Researcher: The target is a response regulatory domain-containing protein from Candidatus Falkowbacteria, possibly just one domain of it: MKEKKKANVLLVDSDKISLMYYGEILKNYFTNIYKTENGQSAKGIISQLEDKQACFDLAIIYNKLDDMPGQEICQLVRAKNQKAKIITVTTNPFSYKIANARAEGFDNYLLKPVTVQKFLEVIRD

The starting design is a 63-residue minibinder: SEDDRRLLKFMKAVKDAILKNKDDPDYVDEAAFRFFNYAENESKNEKLKKKAKKEMKEVLASL

A model of the two together, with the target as the first chain:
């Protein structure tokens, strides 16, 4: 029997199918998963957790949000938890590598299409 | 089981998204990929998995 981690997970992506996909995979491993469709909603949830003296331990953020760069949300999550694992998702394999992700403050990246196996490898890394 | 309900809920969401976006083949392909990948890796109910995959293939064929 596998115990779920008591960690706060933030998902930020304007595509509802992406949020559902990542969320359904993560439900096997984590108890508190917050799905947000844009940067403003993500900021609101980060603030709500801070009011409860909590922060996010894991974040999956699409790098091209509708209202702001995903990097902005990454900076906010990192400011509240320097040990957070923050992963970006991108569609551009020719111009986006680990060095780009780390320069923007992310720990790693996922390239669409994201498989369950690759997702779990990156989350566990 | 809860895993079965989650698979069926995800299947419905993907089917609805594909039909809504049927004129965008890249979106359809990616949505379908996510469903098949999820079903193959996260469902342990082989009978339900086969039925759900068959239903998704029928939706794709109807486009």
């Amino acid at each position: 029997m596998k115990e779920k981690k008591k960690a706060n997970v933030l998902l930020v992506d304007s595509d509802k199918i992406s949020l559902m996909y990542y969320g359904e995979i993560l439900k096997n491993y984590f108890t508190n998963i917050y799905k947000t469709e844009n940067g403003q909603s993500a900021k609101g949830i980060i603030s709500q957790l801070e009011d409860k003296q909590a922060c996010f331990d894991l974040a999956i953020i699409y790098n091209k949000l509708d209202d702001m760069p995903g990097q902005e949300i990454c900076q906010l999550v990192r400011a509240k938890n320097q040990k957070a694992k923050i992963i970006t998702v991108t569609t551009n394999p020719f111009s986006y590598k680990i060095a780009n992700a780390r320069a923007e403050g992310f720990d790693n990246y996922l390239l669409k299409p994201v498989t369950v196996q690759k997702f779990l490898e990156v989350i566990r890394d | 089981s809860e895993d079965d309900r989650r698979l069926l809920k995800f299947m419905k969401a993907v089917k609805d998204a594909i039909l809504k976006n049927k004129d965008d083949p890249d979106y359809v392909d990616e949505a379908a990929f996510r469903f098949f990948n999820y079903a193959e890796n996260e469902s342990k109910n082989e009978k339900l998995k086969k039925k759900a995959k068959k239903e998704m293939k029928e939706v794709l064929a109807s486009l």

How does it sit on the target?

Modeller: It has three helices, but no reliable placement on the target. Every structure and outcome here is computed, and nothing is measured.

Researcher: Call the best design so far the template. What does Lys9→Glu + Tyr38→Met + Glu42→Ser do to the binder?

Modeller: Lys9 is in helix 1 and the others in helix 2. Like all the starting residues, they have no assignable partners. Predicted affinity is about the same, and the placement stays uncertain.

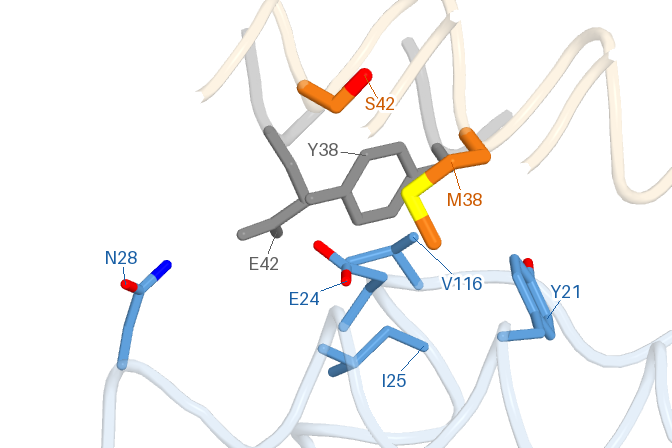
Tyr38→Met + Glu42→Ser near target Tyr21, Ile25 and Val116, with old side chains gray, new ones orange and target residues blue. Each close-up shows one of several predicted models, with close polar atoms joined by dashes; a bond that most other predictions lack is treated as absent in the text.

Researcher: And Tyr27→Arg?

Modeller: This trades an aromatic ring in helix 2 for a positive charge. Predicted affinity is lower, with no dependable structure to explain why.

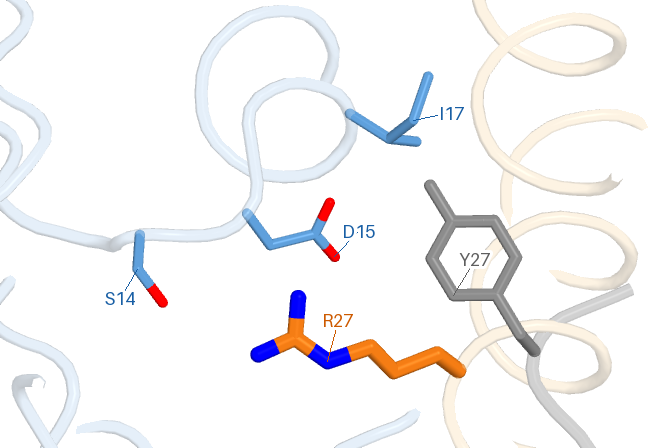
Tyr27→Arg beside target Ser14, Asp15 and Ile17.

Researcher: What about Ala13→Met + Ala17→Tyr + Asn37→Ser?

Modeller: Two small helix 1 residues grow, and a polar one in helix 2 shrinks. The variant has lower predicted affinity and remains unplaced, and no single mutation can be blamed.

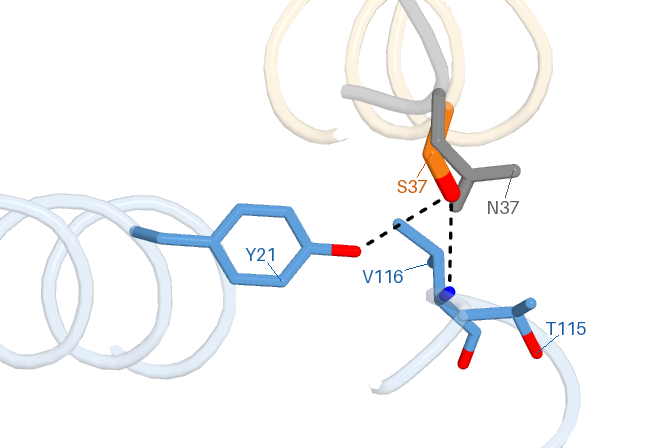
Asn37→Ser with target Tyr21, Thr115 and Val116.

Researcher: Suppose the alanines change differently, as Ala13→Asn + Ala17→Met?

Modeller: Their methyl groups give way to an amide and a flexible nonpolar chain. Predicted affinity falls, and the binder still has no clear site.

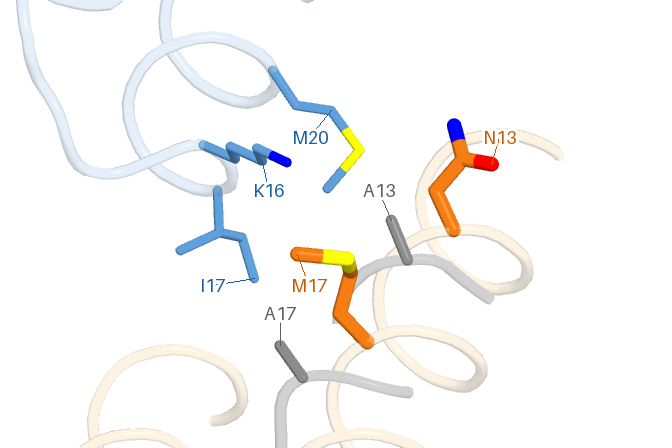
Ala13→Asn + Ala17→Met near target Lys16, Ile17 and Met20.

Researcher: How does Ala17→Tyr + Tyr27→Arg + Lys51→Glu fare?

Modeller: It alters each helix, reversing a charge in the third. Predicted affinity is lower, with the placement unresolved. Tyr27→Arg is unfavorable alone, so this says little about its companions.

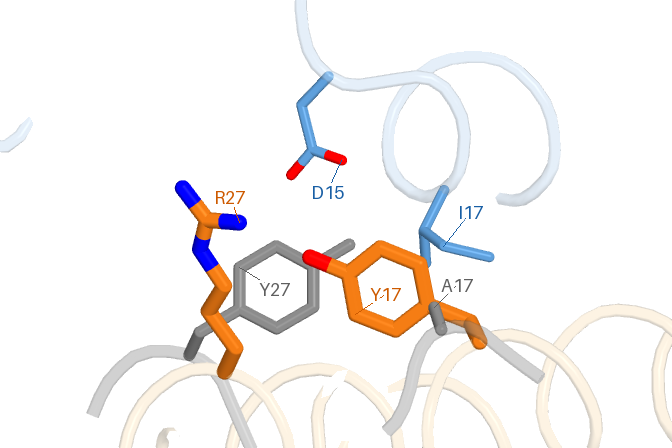
Ala17→Tyr + Tyr27→Arg beside target Asp15 and Ile17.

Researcher: And Phe33→Leu + Glu42→Arg?

Modeller: Helix 2 loses a ring and swaps a negative charge for a positive one. The pair lowers predicted affinity and yields no trustworthy contacts.

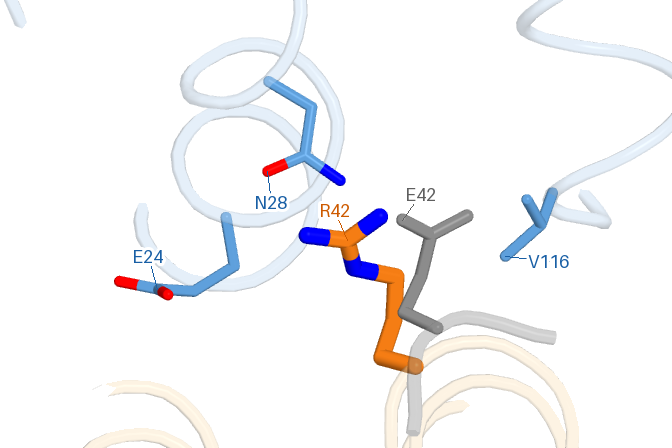
Glu42→Arg with target Glu24, Asn28 and Val116.

Researcher: What does Phe10→Arg do?

Modeller: It replaces a hydrophobic ring in helix 1 with a charged chain. Predicted affinity drops, and no definite pose emerges.

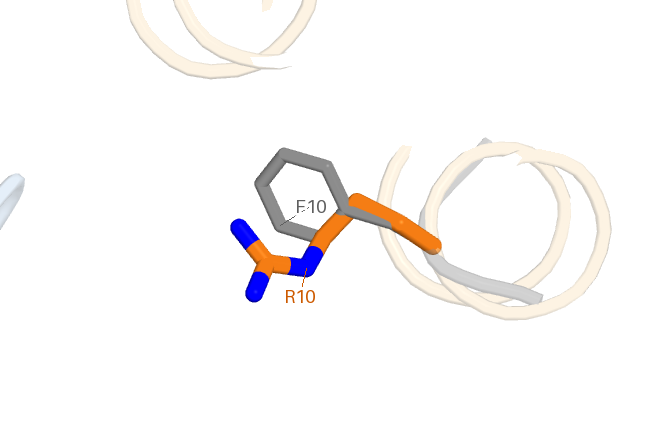
Phe10→Arg, with the old binder laid onto the new pose and no target residue near enough to draw.

Researcher: What of Phe10→Trp + Tyr27→Phe + Glu30→Lys?

Modeller: The ring at position 10 grows, while helix 2 loses a hydroxyl and reverses a charge. Predicted affinity is lower, for reasons the uncertain structure cannot reveal.

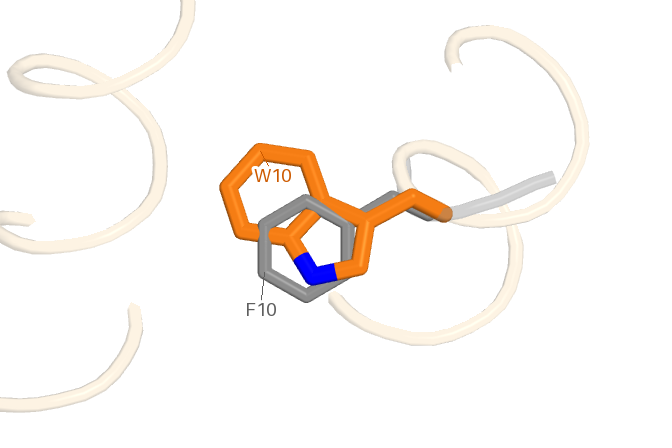
Phe10→Trp, with the old binder overlaid on the new pose and no target residue within drawing range.

Researcher: And Arg6→Tyr?

Modeller: A positive side chain in helix 1 becomes a neutral aromatic one. This variant is lower in predicted affinity and has no settled position.

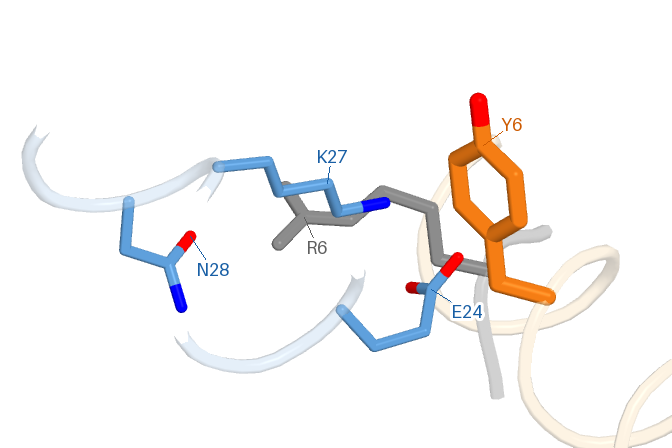
Arg6→Tyr near target Glu24, Lys27 and Asn28.

Researcher: How about Phe10→Ser?

Modeller: A small polar group replaces the ring, and predicted affinity goes down. There are no reliable contacts, but together with the arginine result, this suggests that position 10 prefers hydrophobic bulk.

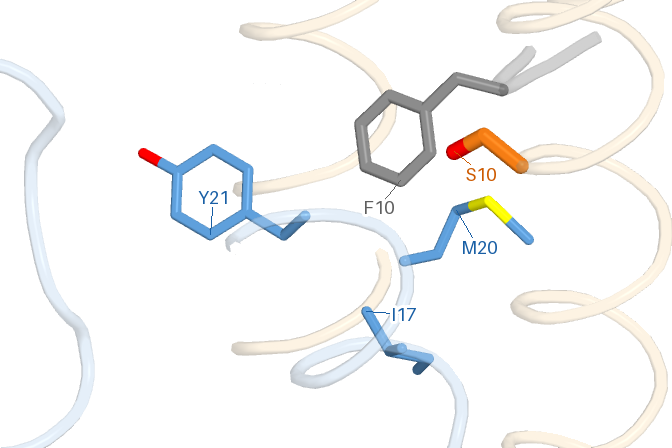
Phe10→Ser with target Ile17, Met20 and Tyr21.

Researcher: What happens with Tyr38→Phe + Glu42→Asp?

Modeller: One residue loses its hydroxyl, and the other shortens but stays acidic. Predicted affinity is essentially unchanged, and the pose remains doubtful.

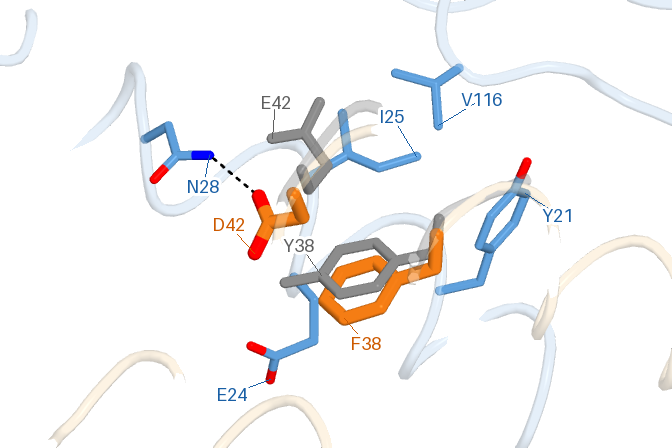
Tyr38→Phe + Glu42→Asp near target Tyr21, Glu24, Ile25 and Val116.

Researcher: And Glu42→Met?

Modeller: The helix 2 acid becomes a nonpolar chain of similar length. Predicted affinity is far higher, and this variant becomes the template. The binder now has a defined pose, with Met42 resting against target Val116. Methionine probably suits this hydrophobic spot, where burying a charge would be costly. Simply removing the charge may not suffice, since the variant containing Ser42 shows no gain, though it carries other mutations.

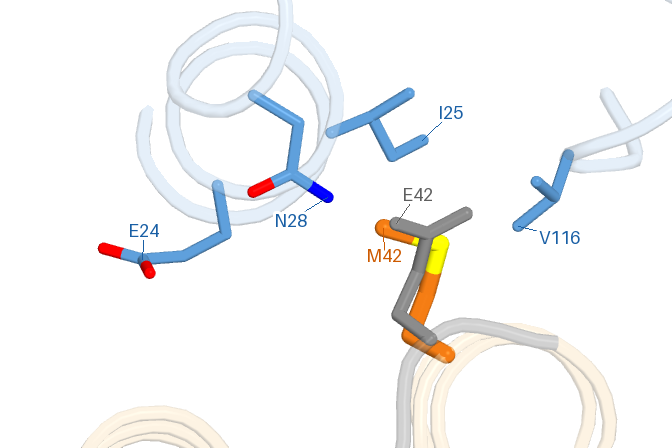
Glu42→Met among target Glu24, Ile25, Asn28 and Val116.

Researcher: On that template, what does Arg6→Glu + Tyr27→Trp do?

Modeller: Binder Arg6 forms a salt bridge with target Glu24 and hydrogen bonds to that residue's backbone and to target Asn28. Binder Tyr27 lies against target Asp15 and hydrogen bonds to it. With both replaced, predicted affinity is far lower and the defined pose is lost. Glu6 would plausibly repel target Glu24, but losing the tyrosine hydroxyl could also matter.

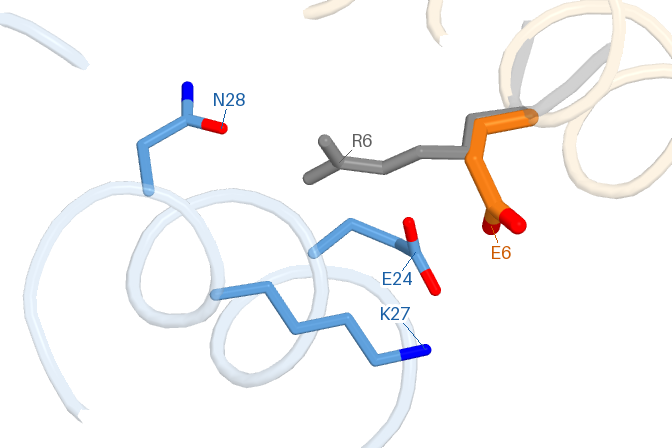
Arg6→Glu near target Glu24, Lys27 and Asn28, with the variant laid onto the template's pose.

Researcher: What about Ala17→Tyr + Arg34→Leu?

Modeller: Binder Ala17 touches target Ile17. Arg34, in binder helix 2, forms a salt bridge with target Asp15, hydrogen bonds to target Ser18 and leans on that serine and target Tyr21, but sits near the target's positive Lys112. Predicted affinity is far higher with the pair, and both join the template.

Tyr17 keeps the contact with target Ile17, while Leu34 meets target Ile17 and Tyr21. Binder Tyr38 and Met42 also reach target Ile25. Better nonpolar packing and relief of the repulsion may outweigh the lost polar bonds, although the credit cannot be divided. The gain comes even though binder Tyr27 leaves target Asp15 and the binder's acidic Glu30 approaches it.

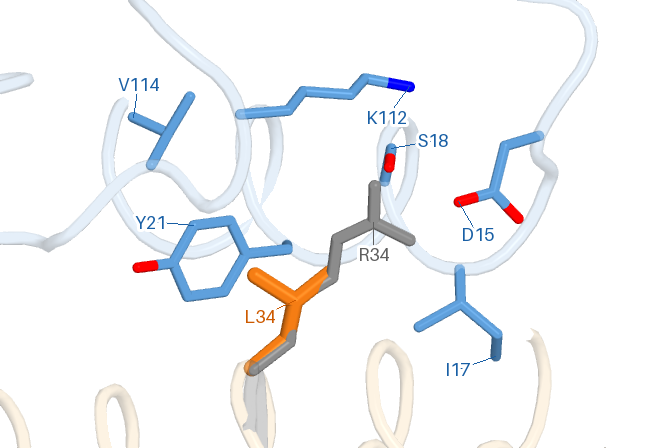
Arg34→Leu among target Asp15, Ile17, Ser18, Tyr21 and Lys112.

Researcher: And Tyr38→Leu?

Modeller: Binder Tyr38 lies across target Tyr21, Glu24 and Ile25. Leucine gives lower predicted affinity. It keeps the first two partners but misses the third. Binder Met42 shifts from target Ile25 and Val116 to Glu24, and binder Lys9 loses target Met20. The broad ring seems to support the surrounding packing.

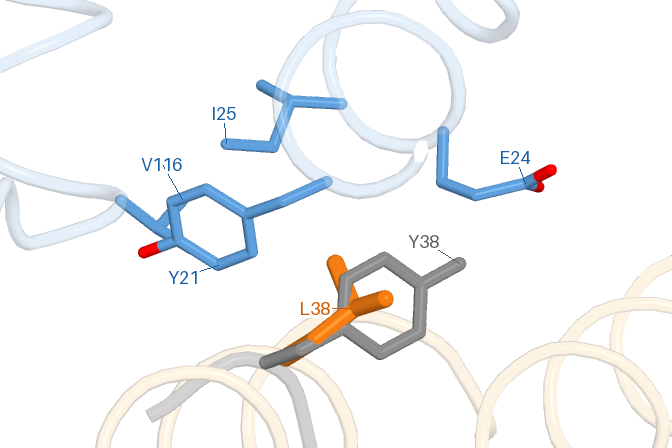
Tyr38→Leu with target Tyr21, Glu24, Ile25 and Val116.

Researcher: How does Phe10→His + Val14→Ile + Met42→Phe fare?

Modeller: In binder helix 1, Phe10 contacts target Ile17, Met20 and Tyr21, and Val14 touches that same isoleucine. Binder Met42 spans target Ile25 and Val116. Predicted affinity falls steeply, and the placement becomes unreliable. Histidine may be too polar, or the larger residues may crowd the interface, but these effects cannot be separated.

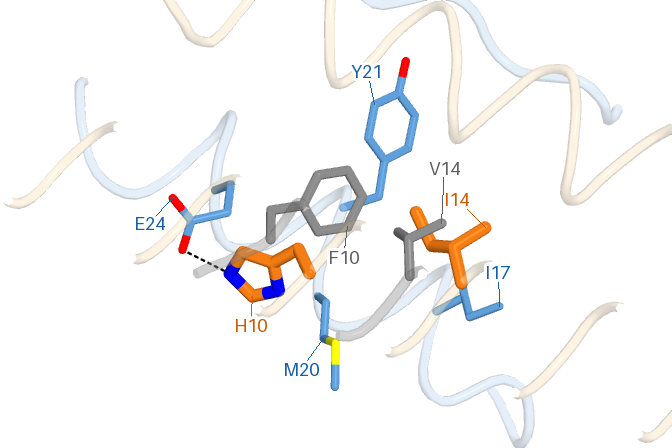
Phe10→His + Val14→Ile near target Ile17, Met20 and Tyr21.

Researcher: What of Asp3→Ser + Ile18→Met + Asn37→Ser?

Modeller: In binder helix 1, Asp3 only grazes target Asn28, and Ile18 has no persistent partner. Binder Asn37 hydrogen bonds to the target's Tyr21 and Val116 backbone, and touches its Thr115. Predicted affinity is higher, so all three enter the template. Ser37 keeps both hydrogen bonds without the threonine contact, while Ser3 and Met18 make no lasting contact with the target. The contacts do not explain the gain.

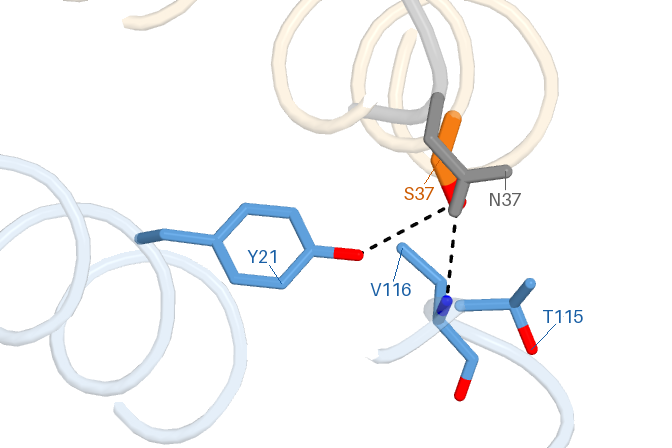
Asn37→Ser beside target Tyr21, Thr115 and Val116.

Researcher: And Tyr38→Ala?

Modeller: The tyrosine still covers target Tyr21, Glu24 and Ile25. Cutting it to a methyl group makes predicted affinity far lower. Ala38 reaches only target Tyr21. Binder Lys9 and Met42 lose target Met20 and Ile25 respectively, and binder Tyr17 loses a hydrogen bond to target Asp15.

Binder Tyr17 does gain target Lys16, and binder Tyr27 bonds to target Asp15 again, but binder Arg6 nears the like charge of target Lys27. Since alanine costs more than leucine does on the earlier template, side-chain size probably matters here.

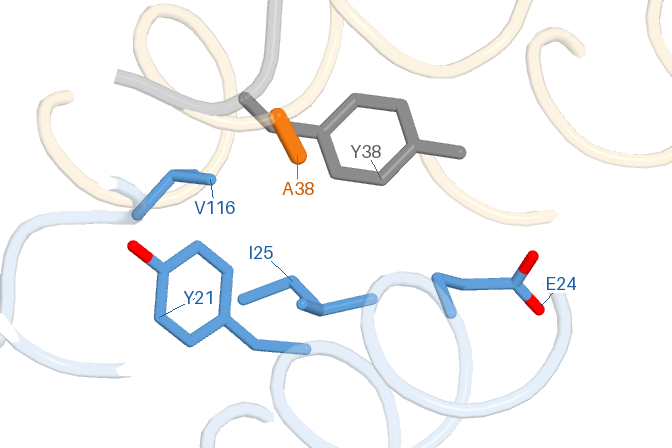
Tyr38→Ala near target Tyr21, Glu24, Ile25 and Val116.

Researcher: What does Asp23→Gly do?

Modeller: Asp23 sits in a binder loop with no regular target partner. Predicted affinity stays about level, and the template is kept. Glycine finds no partner either, which fits a position outside the interface.

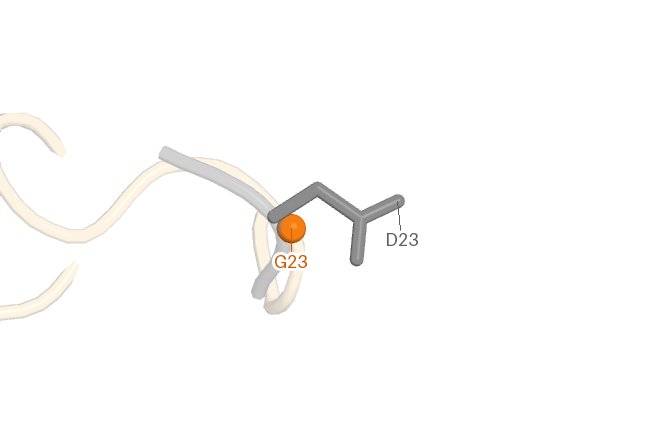
Asp23→Gly, with no target residue close enough to show.

Researcher: Which design comes out best overall?

Modeller: The one carrying Asp3→Ser + Ala17→Tyr + Ile18→Met + Arg34→Leu + Asn37→Ser + Glu42→Met. It has a confidently modelled interface and far higher predicted affinity than the start. Its sequence is: SESDRRLLKFMKAVKDYMLKNKDDPDYVDEAAFLFFSYAENMSKNEKLKKKAKKEMKEVLASL

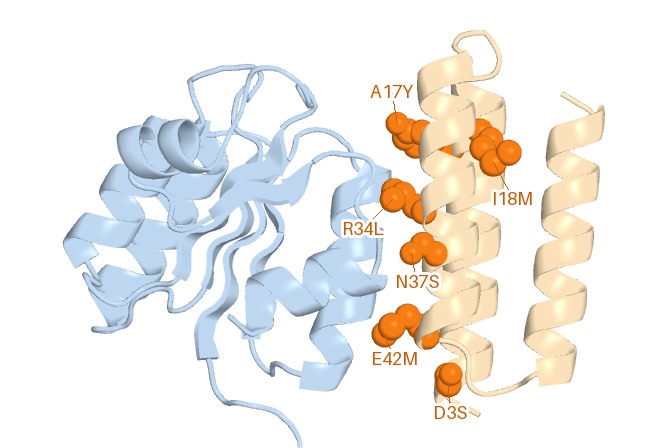
The whole final complex, with the target pale blue, the binder pale orange and side chains that differ from the start as orange spheres.

Researcher: So what does this target want from a binder?

Modeller: The predictions favor two helices covering the target's largely hydrophobic Ile17, Met20, Tyr21, Ile25 and Val116. The clearest evidence, from single mutations, supports a flexible nonpolar methionine at binder position 42, a broad aromatic ring at 38 and phenylalanine at 10. Binder Tyr17 and Leu34 are favored as a pair. In the final model, the tyrosine meets target Ile17 and hydrogen bonds to target Asp15, while the leucine rests on target Tyr21.

Around that patch, the models support a positive residue at binder position 6 facing target Glu24, and a small hydrogen-bonding residue at 37 between the target's Tyr21 and Val116 backbone. They argue against a charge at 42, a charged or small polar residue at 10 and a smaller, nonaromatic side chain at 38. Less certainly, because the evidence comes from combined mutations, they disfavor an acid facing target Glu24 or a positive charge beside target Lys112.